# Mutations in a helical minibinder against a DUF4440 domain-containing protein

A leucine set among acidic residues marks the binding site on the target, a DUF4440 domain-containing protein. All structures and changes in binding described here come from computation, not experiment.

Target sequence: MSTTVQPPDEQVTTELHAIERRRQRALVDVDLETLDDLFDDTLVHTHAHGITHTKTQLLEHTVNRRPYLRITRGEITIRLIGDVAVMTGPLTNLIRTPDGGQRTLAGVATQVLRRDNHRGWRFVTFQMTPYSEQT

Starting binder: MTHPTIREIRRYMLALLRLFRRAAARFRAAVAAADDLNSPEIRALRAEMRALTRMAHRTWRELQARKRRVRASGGTDDDED

Predicted complex (target, then binder):
Amino acid sequence: MSTTVQPPDEQVTTELHAIERRRQRALVDVDLETLDDLFDDTLVHTHAHGITHTKTQLLEHTVNRRPYLRITRGEITIRLIGDVAVMTGPLTNLIRTPDGGQRTLAGVATQVLRRDNHRGWRFVTFQMTPYSEQT
Amino acid sequence: MTHPTIREIRRYMLALLRLFRRAAARFRAAVAAADDLNSPEIRALRAEMRALTRMAHRTWRELQARKRRVRASGGTDDDED
């Protein structure tokens, strides 16, 4: 049965990393067509400060605020449960602030994708836990 | 930060139309299955369609503003791309 937690094979690993790179570029470029393709319509996106957006709320936020200037990742661990993929790893956002400045937000993200035989992998959950910053 | 071309703005409008069509289809399906038209699911779908409409209005206004800037620069040249 496919209900156990399994590591991904090389093909799935390559595919999921490519999908994550597409997500990053599309957020930075505000590429609505690509984001629509990558995000499941039931997406739940929880920001580091605890506010949760639906897919459409996230898209409206992204278009209105253009908040993502750059997104970088550390090593991503991928685990599979049937048609569900769980990706966990460091994420750093360089964010445009409302006053025209910039802010770095770093932490660990957990992302969940679901595979459909016809549409491929789509994001259904995003949540990020920010690091406690010490300078 | 690059300024979007008229072609890019139109592409955004097409993406918004596709998003709206899917939200509307989900809304119709939820209404057809519902006992209560004020359920959280149906309220959320109405809010999604309203948000997409707001985004479309903003994009349309950007399109009109871009067209005015092109006209004010003295022509109908191809910088619309």

In the starting model, A15 and L16 of binder helix 1 rest against that leucine, target L32, while nearby arginines pair with target E33, D36 and D41. Binder helix 2 lies along target T56, L59, E60, V63 and N64. Each mutant is built from and compared with the baseline, the best design so far.

## 1. A15S

When introduced into this binder, A15S is predicted to impair binding. The helix 1 alanine lies against target L32, which probably suits a methyl group better than a hydroxyl. The mutant cannot be placed reliably and is dropped.

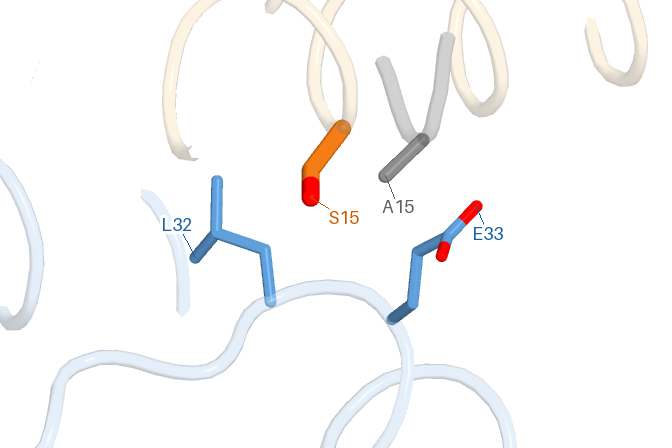
A15S near target L32 and E33, with the old side chain gray, the new one orange and target residues blue. Dashes in these pictures mark polar contacts in a single prediction; some don't hold up in repeat predictions, and the text doesn't count them.

## 2. H57N

With H57N applied, predicted binding is reduced, so histidine stays. This helix 2 residue has no consistent target partner, and the mutant's placement is uncertain, so contacts do not explain the loss.

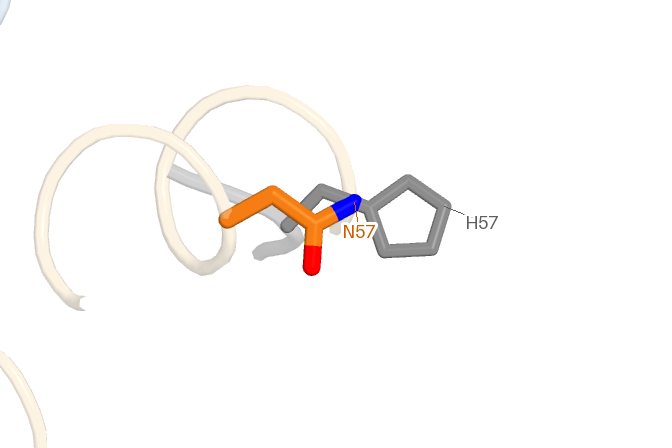
H57N, with no target residue near enough to draw.

## 3. L19N and E48H

Comparing L19N plus E48H with the baseline, the predicted advantage goes to the mutant, which becomes the new baseline. On helix 1, L19 contacts target D36 and L59; asparagine keeps D36 and hydrogen-bonds to the target L32 backbone. On helix 2, E48 hydrogen-bonds to target T56, whereas histidine bonds to target D36 and lies against K55 and T56. The binder shifts, and this comparison cannot credit either mutation alone.

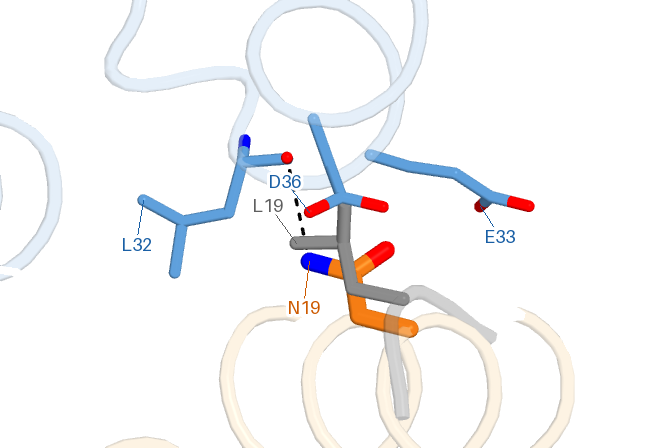
L19N near target L32, E33 and D36, with the old binder superimposed on the new pose.

## 4. A15S

For A15S on the new baseline, computed binding deteriorates. Alanine grazes target L32 and E33, while serine settles against E33. The added polarity or serine's weaker helix preference may be responsible, and alanine is retained.

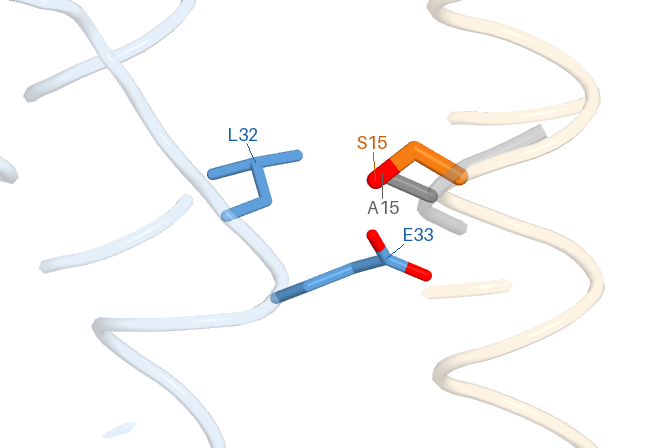
A15S beside target L32 and E33.

## 5. N19F and R26K

The mutations here are N19F and R26K: predicted binding worsens sharply, and neither is kept. In the baseline, binder N19 bonds to the target L32 backbone, and R26, also on helix 1, pairs with target D36 and D41. The mutant has no dependable pose. Phenylalanine may crowd the interface, but the two effects are not separated.

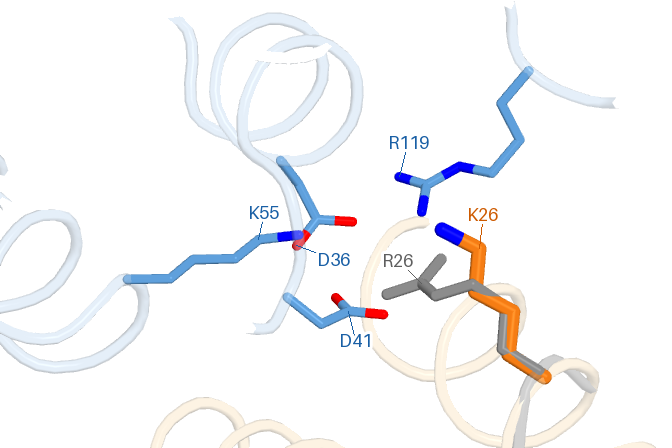
R26K overlaid on the earlier pose, with target D36, D41, K55 and R119.

## 6. L16R and R54Q

If L16R and R54Q were made, binding would be expected to suffer severely. Binder L16 covers target L32, and R54 on helix 2 forms a salt bridge with target E60. No reliable complex emerges, so the baseline stands. Placing charge against leucine, removing the ion pair, or both could account for the loss.

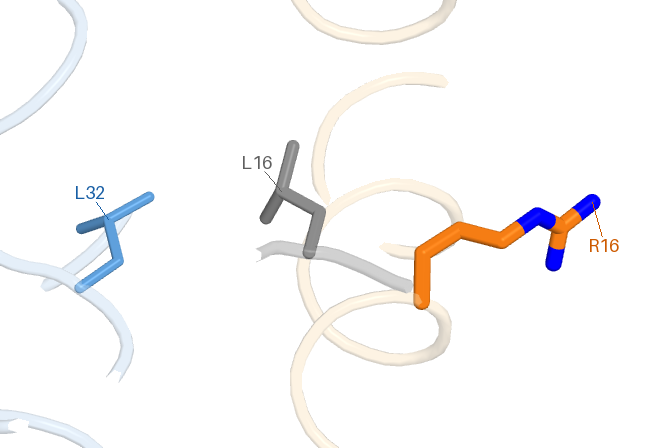
L16R beside target L32.

## 7. L45R

Introducing L45R greatly impairs modelled binding, and leucine stays. This helix 2 residue rests against target D41. Arginine might seem a natural partner for that acid, yet the mutant finds no convincing placement, suggesting that leucine's shape or nonpolar character matters more.

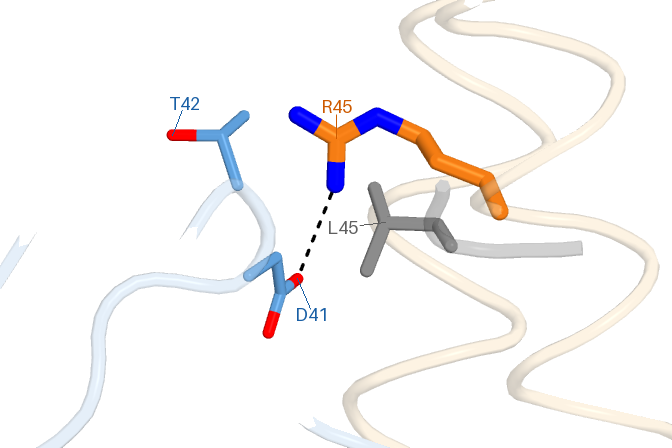
L45R near target D41 and T42.

## 8. P4V and R26V

With P4V and R26V applied, predicted binding is greatly reduced, and both are discarded. The binder adopts a different pose, its loop position 4 moving from the edge of target R66 onto target T56. Binder V26 has no lasting contact to replace arginine's salt bridges with target D36 and D41. Lost charge pairing is a plausible cause, although P4V may contribute.

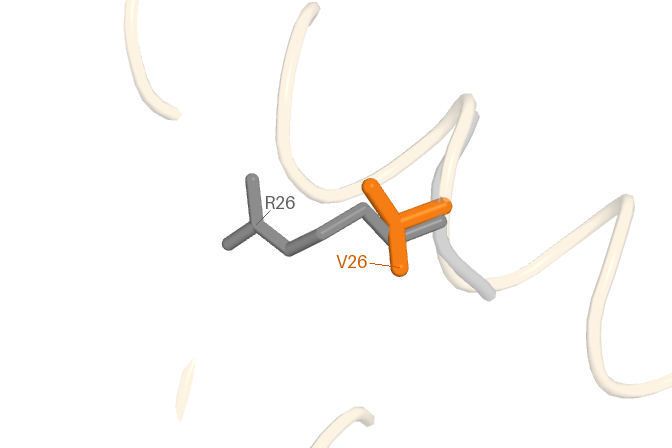
R26V, with the old binder superimposed on the new pose and no target residue within drawing range.

## 9. R58P

Between R58P and the baseline, the prediction strongly favors the baseline. Binder R58 hydrogen-bonds to target N64, whereas the mutant cannot be positioned with confidence. Proline lacks a backbone amide hydrogen and probably distorts helix 2.

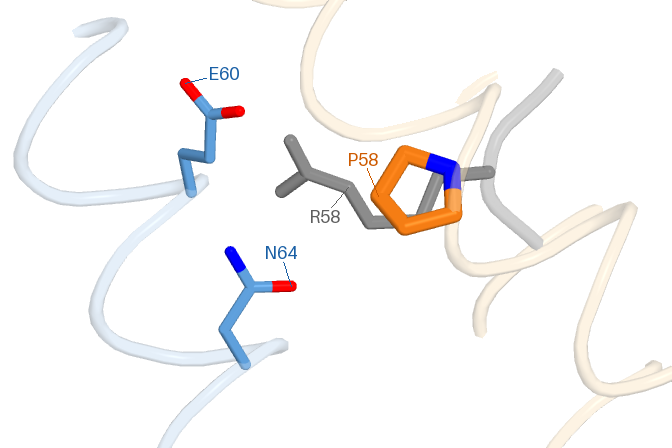
R58P overlaid on the earlier pose, with target E60 and N64.

## 10. N19L

For N19L, computed binding improves relative to the baseline, and the mutation is carried forward. Asparagine's backbone hydrogen bond gives way to leucine packing against target L32, E33 and D36. Binder R22 gains salt bridges with target D36 and D37, although other contacts lapse, including binder H48's bond to D36. Nonpolar coverage appears more useful at position 19 than the polar bond. This design differs from the start only by E48H, which points to histidine as the source of mutant 3's gain.

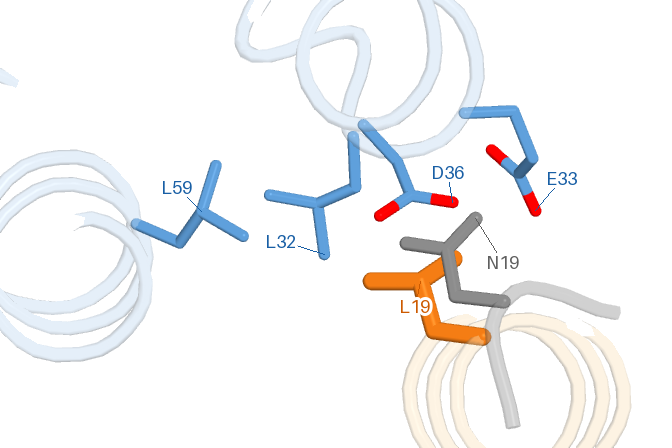
N19L among target L32, E33, D36 and L59.

## 11. P40V

Here the mutation is P40V: predicted binding holds about level. On helix 2, valine turns proline's glancing contact with target T42 into closer packing, apparently to little benefit. The baseline is unchanged.

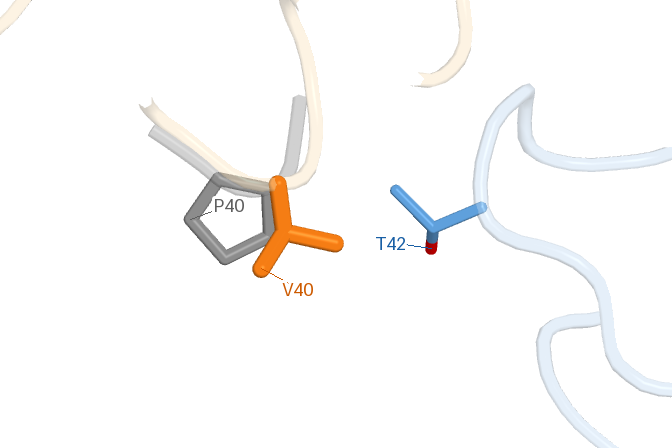
P40V beside target T42.

## 12. E80D

If E80D were made, binding would be expected to stay essentially untouched. Neither acid engages the target consistently from the binder's terminal loop, and glutamate remains.

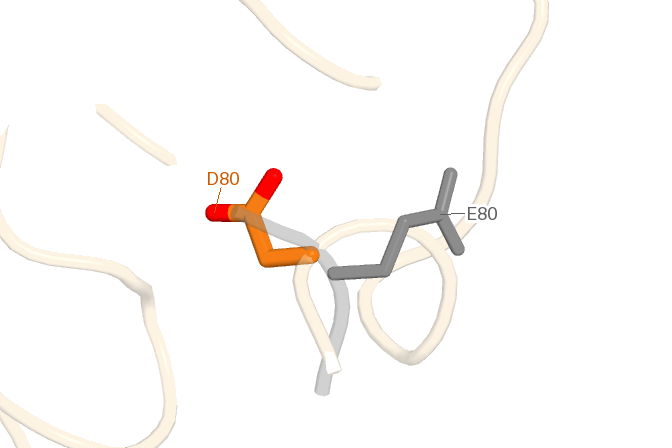
E80D, with no target residue close enough to show.

## 13. R58T

When introduced into the baseline, R58T improves predicted binding and is adopted. Arginine, by now paired with target E60, yields to a threonine that only brushes target N64. The binder shifts: its R11 bonds to the target D29 backbone and its Y12 moves from target L32 onto V30 and R66, while its R26 releases target D36. The benefit probably comes from this repositioning more than from threonine's own contact.

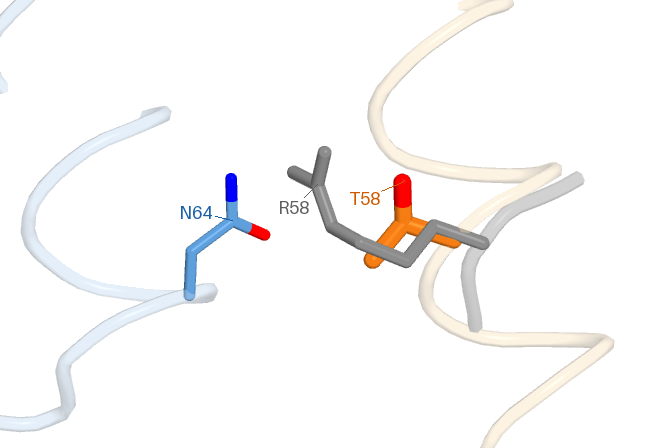
R58T near target N64, with the old binder superimposed on the new pose.

## 14. I9Y

With I9Y applied, modelled binding is enhanced, giving a new baseline. Isoleucine on helix 1 has no regular target partner, while the longer tyrosine just reaches target R66. Aromatic rings can interact favorably with arginine, but so light a contact explains the gain only tentatively.

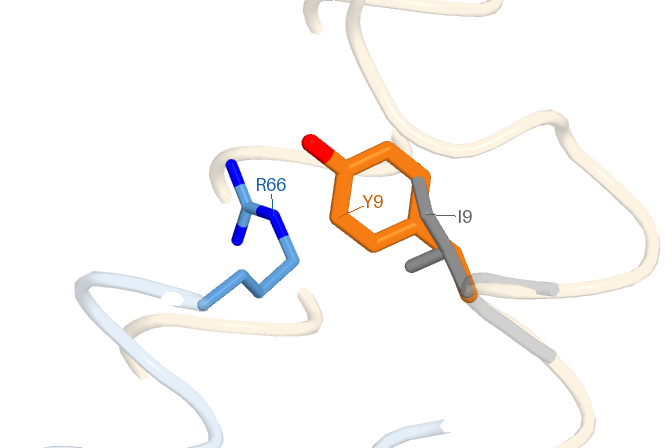
I9Y beside target R66.

## 15. Y9N and R26W

Setting Y9N plus R26W against the baseline, the predicted advantage stays with the baseline. Asparagine loses the light touch on target R66, and tryptophan loses the salt bridge to target D41. Target R66 also exchanges its salt bridge with binder E62 for a hydrogen bond to the binder T2 backbone. Either mutation could be responsible.

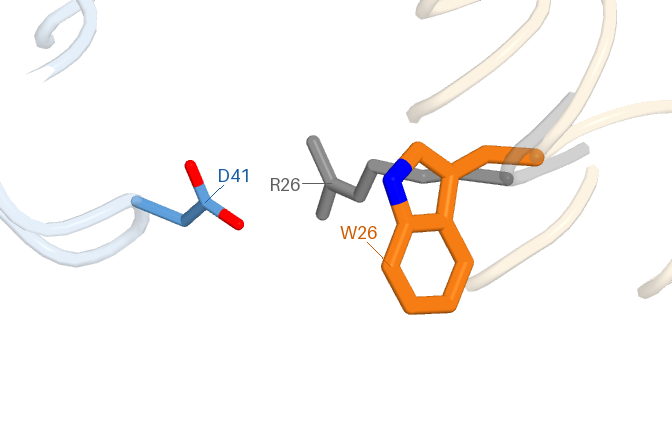
R26W near target D41.

## 16. Y12R

For Y12R, computed binding deteriorates markedly, and tyrosine is kept. From helix 1, its ring spans target V30, V63 and R66; arginine retains only V63. The pose shifts, separating binder R11 from target D29 and binder A15 from target L32. A positive charge probably fits poorly between valines and another arginine.

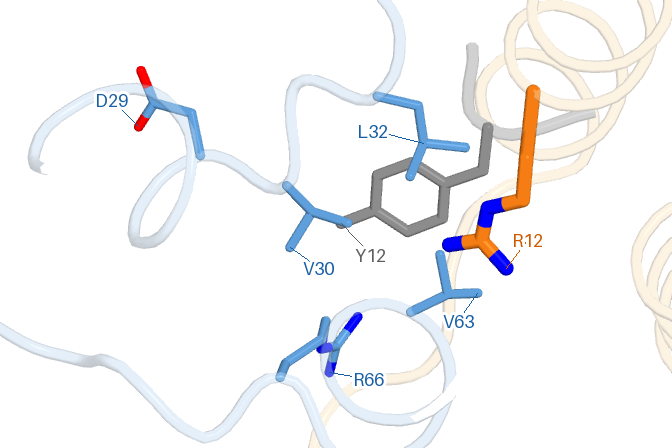
Y12R among target D29, V30, L32, V63 and R66.

## 17. R26K

The mutation in question is R26K alone: predicted binding is about the same, and the baseline stays. Lysine preserves the salt bridge with target D41 despite lying near the positive target K55, so charge seems to be the main requirement. This implicates N19F in mutant 5, although the backgrounds differ.

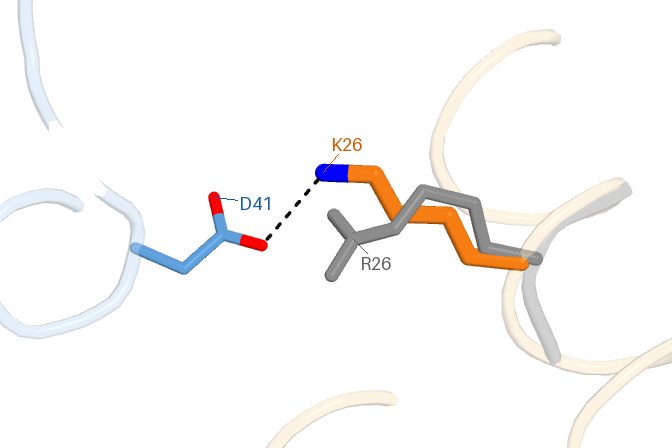
R26K beside target D41.

## The best design and what the target favors

The best design is mutant 14, which carries I9Y, E48H and R58T and is predicted to bind far better than the start, with a confidently modelled interface.

Final binder: MTHPTIREYRRYMLALLRLFRRAAARFRAAVAAADDLNSPEIRALRAHMRALTRMAHTTWRELQARKRRVRASGGTDDDED

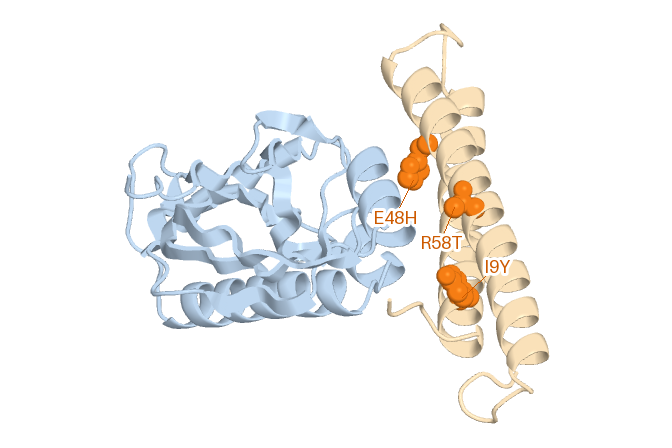
The final complex, with the target pale blue, the binder pale orange and side chains that differ from the start as orange spheres.

The predictions favor a nonpolar center on the binder: a small A15 and leucines 16 and 19 around target L32, an aromatic Y12 across target V30, V63 and R66, and M55 against target L59 and V63. Complementary charges surround it. Binder R18, R22 and R54 meet target E33, D36, D37 and E60, arginine or lysine at binder position 26 meets target D41, and binder E62 pairs with target R66. The models also prefer tyrosine at binder position 9, histidine at 48, which finally hydrogen-bonds to target T56, and threonine at 58.

They disfavor arginine at binder positions 12 and 45, serine at 15, asparagine at 19 or 57, and proline at 58. On the weaker evidence of paired mutations, they also argue against charge at 16, a bulky ring at 19, and removing the positive charge at 26 or 54.